The starting design was a nanobody that sat against the C-terminal part of an anti-sigma factor antagonist from Allobranchiibius, with CDR3 making most of the contacts. The structures and outcomes described here were all computed, not measured.

Target sequence: MQVSVLGSPETDPLVLNVQGDLDATTSPVLRAELARLMAARNARVVLDLRGVPFLDSTGLGVLVGRLRSIRLAGGDLVLVIDNERVLRNFAITGLNKVFQIFSSRDEALTTLG

Starting nanobody: QVQLQESGGGLVQAGGSLRLSCAASGRTSDIKYIGWFRQAPGKEREFVATVLWEGGRTVYADFVKGRFTLSRDNAKNMVYLQMNSLKPEDTAVYYCGATTVFIGGFRDSDYDYWGQGTQVTVSS

Predicted complex (target, then binder):
């Protein structure tokens, strides 16, 4: 599991790309990387999860934590997901009523403006 | 259940203005996006604009750039589409739609509830 920045870390919105499974094994790494990359003055974040083939409750918990943190700081976090299996996990948990989710990076960037 | 009702359509000369309204009722606390779409005869329904029900962030289709303004009055459960500088190609039935999840907002298939539509006709 790897997290990368598209462009520079100072880009607004900040665009992050995640590759690999998000589960109990990888969630500590994801939590640390997101905390490091989103600790700056980045108020608006696009998290591109199209490279994530599997995501469980541990991975979802990390995402919820980051959403809470960024909103407390006055920012926002939106997701890019096109994998139906992953989208179903958001639907089952009701997190599609919490996170803004788009099928493409362009839609997410248009929404954040 | 969410119910939506559009109003404010009509006939207007090119260059004129109209203000469409979308009244929401029922479980309005479940709404995440309210959007406007339009459908001209023989065409597919196309995205015009959408707004977050809470927070008020708006997004517009490129073809309406600077001519249409979407606003909301949550105390009245109303969304408005102010349409200025109208052109004959804006002639269509305008629909408001609502989602109860935060998925998409740009496609008609993203929306769960729809009004019956209101006709806008722009004459040259």
């Amino acid at each position: 599991m790897q997290v990368s920045v598209l462009g520079s870390p100072e880009t607004d919105p900040l665009v992050l790309n995640v590759q690999g499974d998000l589960d109990a094994t990888t969630s500590p790494v994801l939590r640390a990387e997101l905390a490091r990359l989103m600790a700056a003055r980045n108020a608006r974040v696009v998290l591109d999860l199209r490279g994530v083939p599997f995501l469980d409750s541990t991975g979802l918990g990390v995402l919820v934590g980051r959403l809470r943190s960024i909103r407390l700081a006055g920012g926002d976090l939106v997701l890019v997901i096109d994998n139906e299996r992953v989208l179903r996990n958001f639907a089952i948990t009701g997190l599609n009523k919490v996170f803004q989710i788009f099928s493409s990076r362009d839609e997410a960037l248009t929404t954040l403006g | 259940q969410v119910q939506l009702q559009e109003s404010g359509g009509g006939l207007v000369q090119a260059g004129g203005s109209l203000r469409l309204s979308c009244a929401a009722s029922g479980r309005t606390s479940d709404i995440k996006y309210i959007g406007w779409f339009r459908q001209a005869p023989g065409k597919e329904r196309e995205f015009v604009a959408t707004v977050l029900w809470e927070g008020g962030r708006t997004v517009y289709a490129d073809f309406v750039k600077g001519r249409f303004t979407l606003s909301r009055d949550n105390a009245k459960n109303m969304v408005y589409l102010q349409m200025n500088s109208l052109k004959p190609e804006d002639t269509a039935v305008y629909y408001c739609g609502a989602t109860t999840v935060f998925i998409g907002g740009f496609r008609d298939s993203d929306y769960d509830y729809w009004g019956q539509g209101t006709q806008v006709t722009v004459s040259s």

Numbering runs sequentially along each chain, with no antibody scheme. Binder F102 made backbone hydrogen bonds with target N96 and I101 and lay against the stretch between them, while binder G104 added another to I101. Binder V101, I103, F106 and R107 extended this CDR3 footprint. Around it, binder K32 touched target K97, binder Y33 and R57 hydrogen-bonded to target Q100, and binder V59 rested on target T111.

Each candidate was made from, and compared with, the best design so far, called the reference.

## Candidate 1: F106→M

On its own, F106→M in CDR3 was predicted to be severely damaging. The ring had rested on target F102, E107 and T110, and with methionine no reliable binding pose emerged. In this version of the loop, a flexible chain may have been a poor substitute.

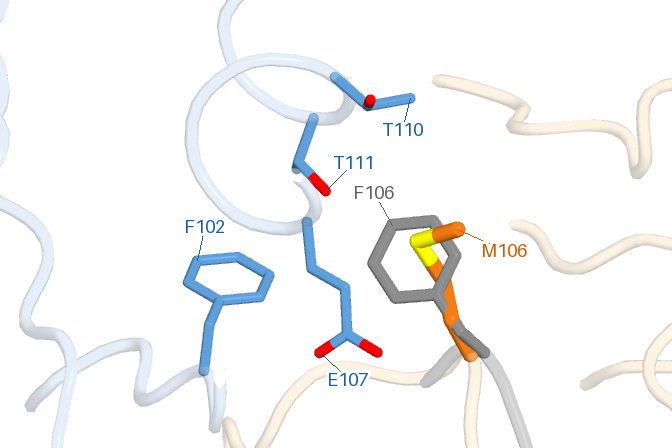
Binder F106→M beside target F102, E107, T110 and T111, with the old side chain gray, the new one orange and target residues blue. Throughout, dashed lines are the polar contacts of just the one model drawn; the text counts only contacts that most of the models share.

## Candidate 2: T100→K, G104→P, R107→K

Together, T100→K, G104→P and R107→K in CDR3 were predicted to be highly damaging, leaving no credible complex. Proline lacks a backbone NH and could have disrupted the pairing with target I101. However, the arginine that bonded to target S103 and E107 was also gone, and a lysine arrived near target K97, so the cause was not isolated.

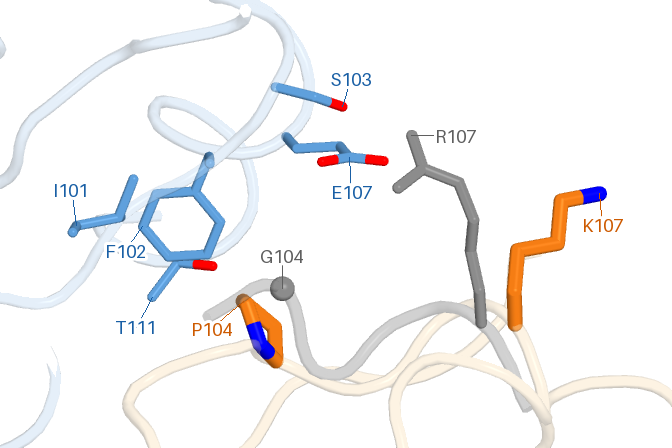
Binder G104→P and R107→K, laid onto the reference pose near target I101, S103 and E107.

## Candidate 3: F102→E, G104→A, F106→M

The CDR3 combination of F102→E, G104→A and F106→M was also modelled as severely damaging. The nanobody could not be placed with confidence. A charge against target V98 and F99 might be costly, as might a methyl group beside the backbone pairing, but F106→M alone had already had this effect.

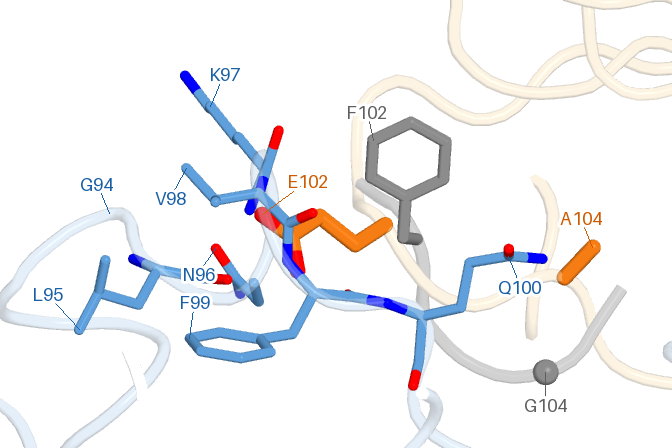
Binder F102→E and G104→A, laid onto the reference pose along target G94 to Q100.

## Candidate 4: Y33→R

In CDR1, Y33→R was predicted to be advantageous, and this candidate became the reference. Arginine, a long and flexible hydrogen-bond donor, kept the bond to target Q100. Meanwhile, binder R57 lost its salt bridge to target D76 and its contacts with Q100 and T111, so the contacts do not readily explain the gain.

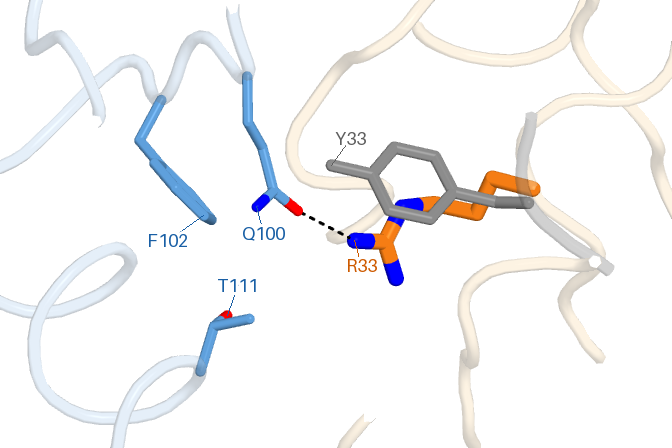
Binder Y33→R with target Q100, F102 and T111.

## Candidate 5: I103→M

The CDR3 substitution I103→M came out as damaging in the prediction. In the reference, isoleucine only grazed target Q100 and I101, whereas methionine settled against I101. Closer contact did not make a better design here, for reasons that were unclear.

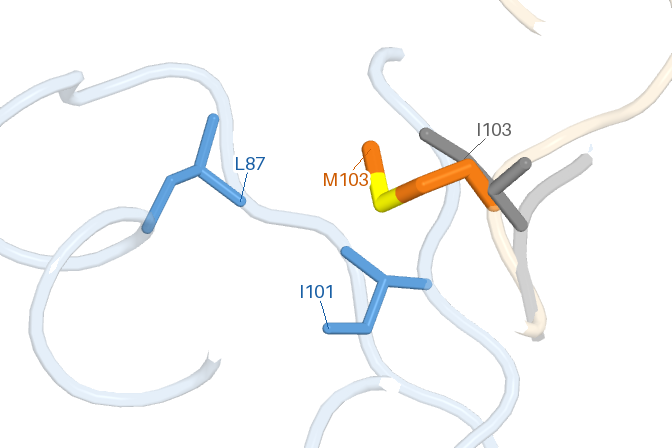
Binder I103→M with target L87 and I101.

## Candidate 6: F102→L, I103→M, F106→M

Combining F102→L, I103→M and F106→M was predicted to be strongly advantageous, and all three joined R33 in the reference. Leucine preserved the backbone bonds and the packing along target K97 to Q100. Binder M103 reached target L87, N96 and I101, binder M106 lay on target F102, E107 and T110, and binder R107 recovered a salt bridge to target E107.

Each methionine had been unfavorable alone. Perhaps the smaller leucine let the loop settle in a way that suited them, but it was never introduced separately, so the credit belongs to the combination.

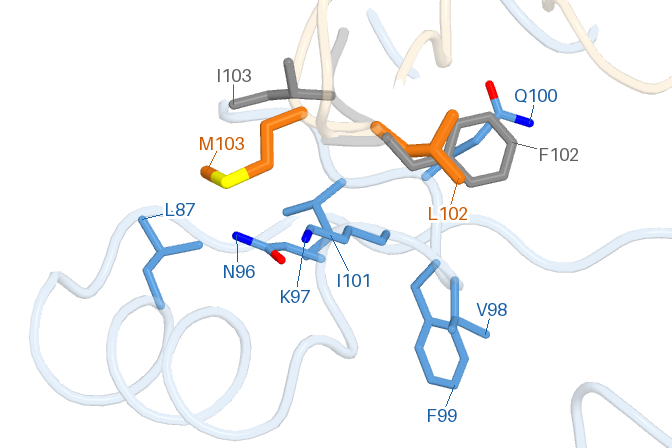
Binder F102→L and I103→M with target L87 and N96 to I101.

## Candidate 7: L52→S

The prediction for L52→S in CDR2 was severely damaging. Leucine had leaned on target Q100, and the small, polar serine left no dependable pose. The lost bulk may have supported that contact or the neighboring binder loops.

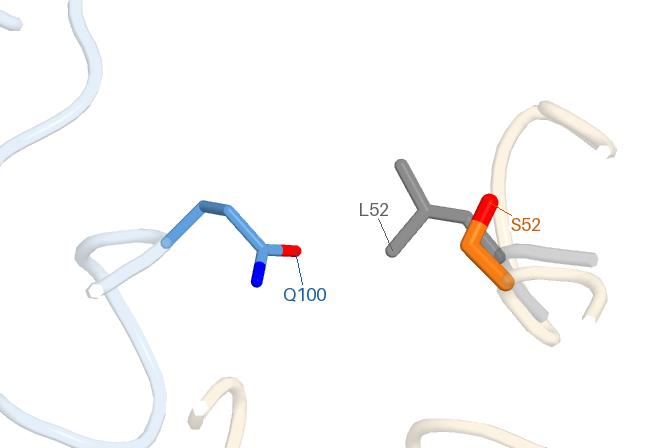
Binder L52→S beside target Q100.

## Candidate 8: M103→L

Back in CDR3, M103→L was predicted to be damaging. Leucine kept target I101 but lost L87 and N96, and binder K32, L52 and M106 also shed contacts, although binder R107 gained one with target S103. Methionine's longer, unbranched chain probably fitted this loop better.

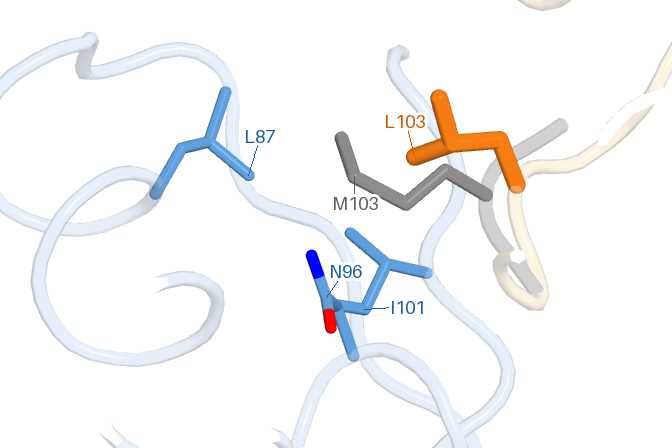
Binder M103→L with target L87, N96 and I101.

## Candidate 9: L102→N

At the center of the interface, L102→N was computed to be highly damaging. No convincing pose remained. Asparagine is about leucine's size but polar, which suggests that the site along target K97 to Q100 needs a hydrophobic side chain as well as backbone bonds.

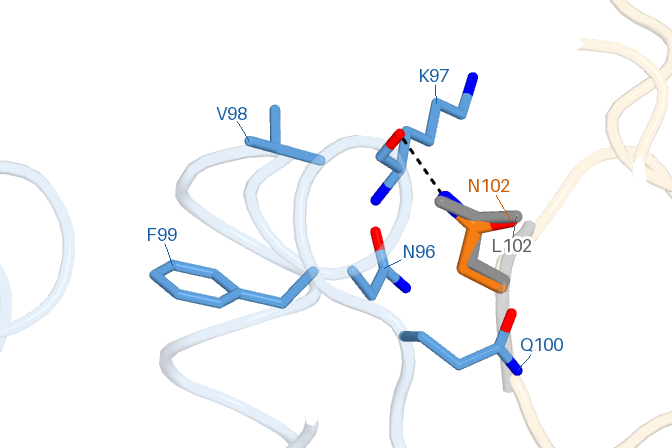
Binder L102→N along target N96 to Q100.

## Candidate 10: L52→T

With L52→T, the predicted effect was again severely damaging. Threonine offers a methyl group more than serine, yet it too gave no reliable complex. Both results point to a need for a larger nonpolar residue at this CDR2 position near target Q100.

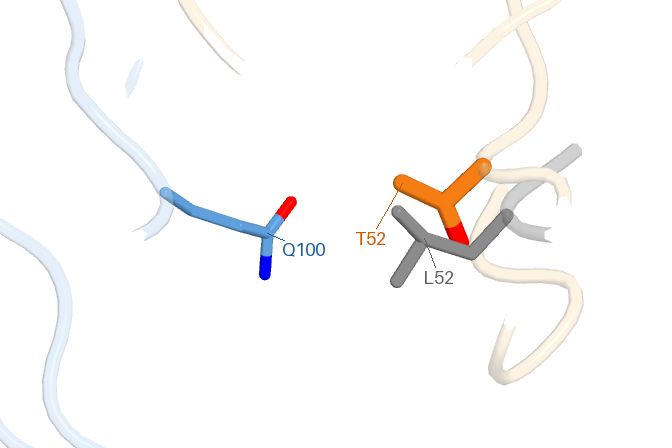
Binder L52→T beside target Q100.

## Candidate 11: L102→I

The isomer swap L102→I was predicted to be very damaging, with no trustworthy placement on the target. Hydrophobicity alone was apparently not enough. Isoleucine branches next to the backbone, where it may have hindered the hydrogen bonds to target N96 and I101.

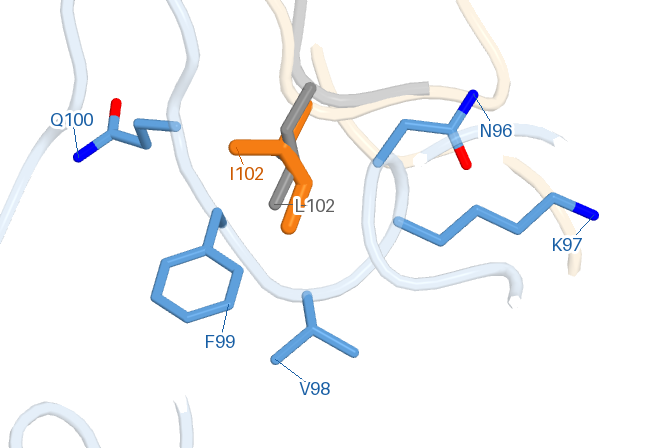
Binder L102→I along target N96 to Q100.

## Candidate 12: R57→Y, L102→W, R107→L

Making R57→Y, L102→W and R107→L at once was modelled as severely damaging, and the pose became uncertain. Binder R57 had bonded to the backbone of target L112, and binder R107 had paired with target E107. Losing these arginines or crowding the central site with tryptophan could each have been responsible.

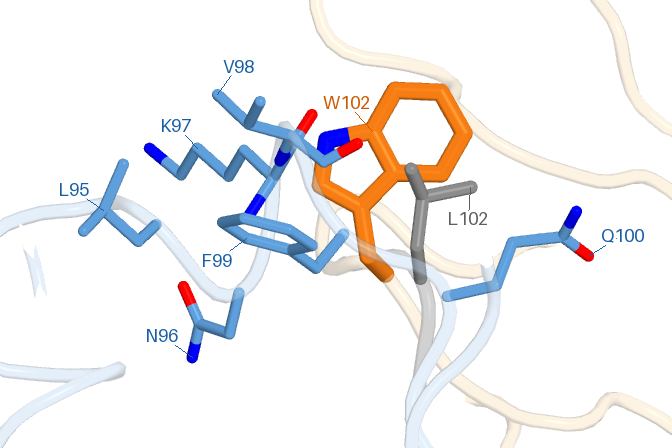
Binder L102→W, laid onto the reference pose along target L95 to Q100.

## Candidate 13: D110→N

Removing a CDR3 charge with D110→N was predicted to be advantageous, and the substitution was carried forward. Neither residue made steady contact with the target. Binder M106 gained a backbone hydrogen bond to target E107 but left target F102, while binder L52 and M103 lost contact with target Q100 and N96, respectively. The benefit was presumably indirect, through loop shape or overall charge.

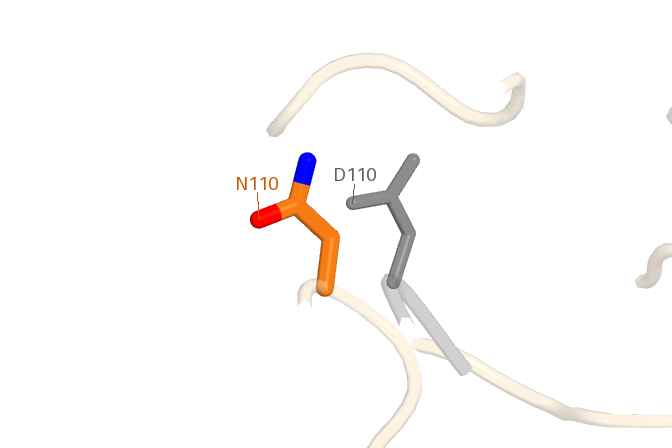
Binder D110→N, with no target residue close enough to draw.

## Candidate 14: L102→F

Restoring the original residue through L102→F was damaging, according to the prediction. Phenylalanine made the same backbone bonds and touched the same target residues, and binder G105 even gained a backbone bond to target E107. Leucine's advantage was thus not evident from the contacts, and may reflect a subtler fit.

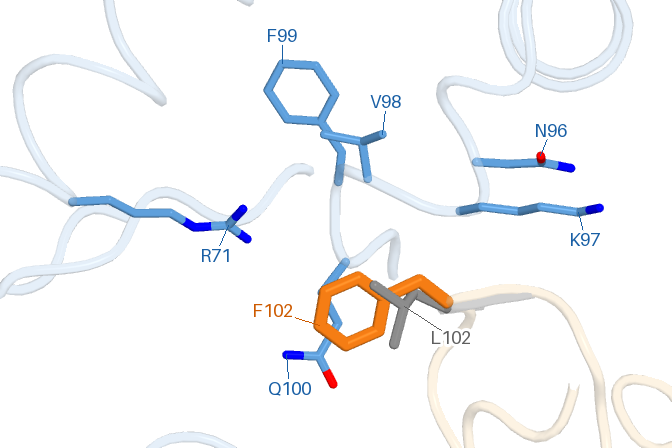
Binder L102→F with target R71 and N96 to Q100.

## Candidate 15: K32→D

The CDR1 charge reversal K32→D was predicted to be severely damaging. Lysine had lain against target K97, and although an opposite charge might seem attractive there, aspartate yielded no reliable pose. The contact may have depended on lysine's long hydrocarbon stem.

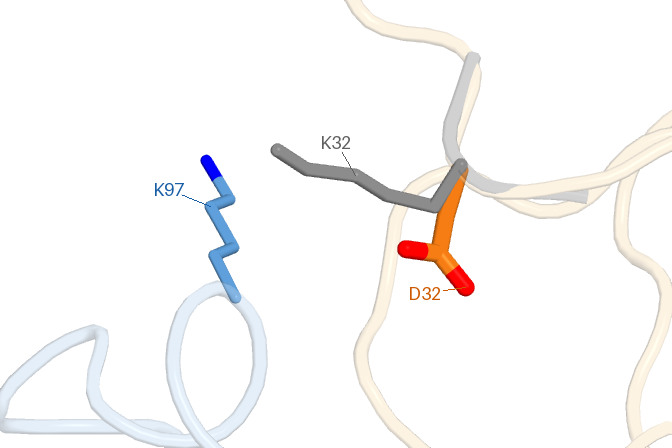
Binder K32→D, laid onto the reference pose beside target K97.

## Candidate 16: G105→L

Adding a side chain in CDR3 with G105→L was computed to be highly damaging. Glycine had only brushed target E107, while leucine touched target F102 and E107 and made a backbone bond to the latter. Binder M103 regained target N96, but binder V59 and M106 lost their packing against target T111 and E107, respectively. The added bulk may have displaced more useful contacts.

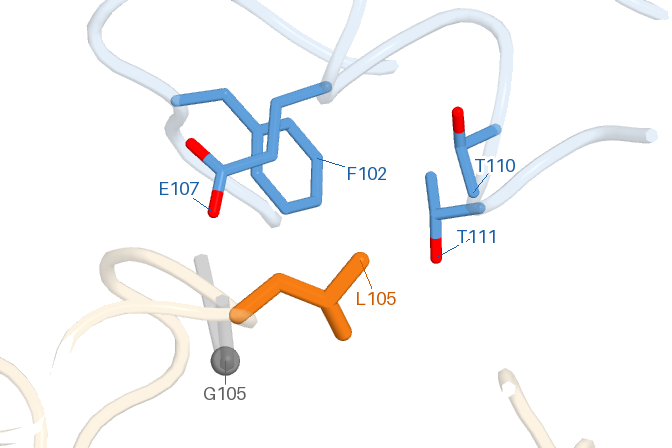
Binder G105→L with target F102, E107, T110 and T111.

## Candidate 17: R57→N

In CDR2, R57→N was predicted to be strongly damaging. Despite sitting near the like charge of target R44, arginine had rested on target L112 and hydrogen-bonded to its backbone. Asparagine scarcely reached target T111, so the lost reach seems to have outweighed any relief from repulsion.

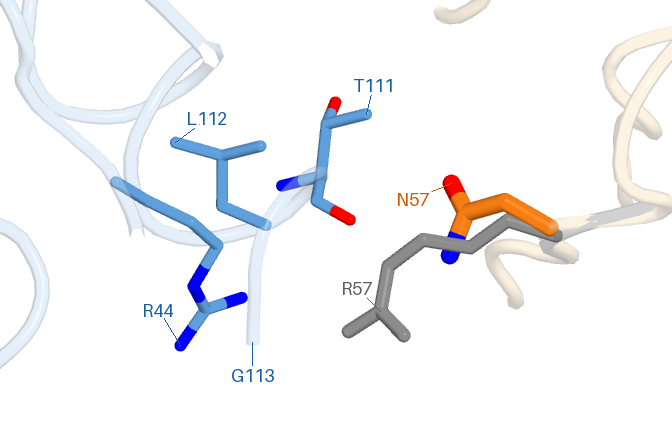
Binder R57→N with target R44, T111, L112 and G113.

## The best design and what the target favors

Candidate 13 was the best overall, predicted to be far better than the start. It carried Y33→R, F102→L, I103→M, F106→M and D110→N.

Final nanobody: QVQLQESGGGLVQAGGSLRLSCAASGRTSDIKRIGWFRQAPGKEREFVATVLWEGGRTVYADFVKGRFTLSRDNAKNMVYLQMNSLKPEDTAVYYCGATTVLMGGMRDSNYDYWGQGTQVTVSS

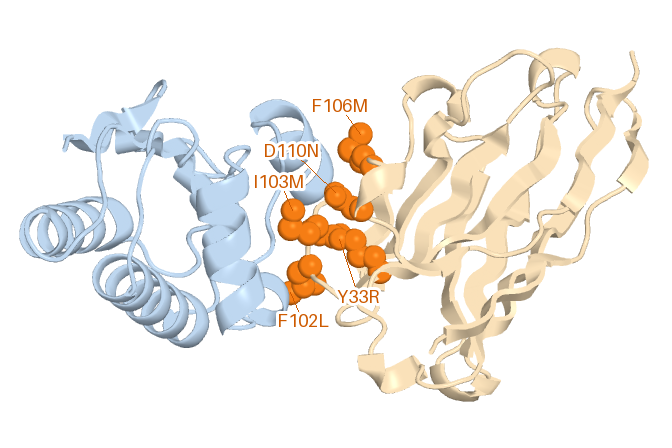
The final complex, with the target pale blue, the binder pale orange and side chains that differ from the start as orange spheres.

The predictions favor a CDR3 that pairs its backbone with target N96 and I101 through binder positions 102 and 104. Leucine is preferred at 102, accompanied by methionines at 103 and 106, a set that helped where either methionine alone had not. Around this core, they favor long side chains: binder K32 against target K97, binder R33 bonding to target Q100, and binder R57 reaching target L112. Binder R107 supplies a polar contact with target S103, though it was never varied alone. Away from steady contact, the binder does better with neutral asparagine than aspartate at 110.

In the binder, the predictions argue against polar or beta-branched residues at 102, and less strongly against phenylalanine there. They also disfavor bulk at G105, small polar replacements for L52, and short polar or acidic residues in place of R57 and K32.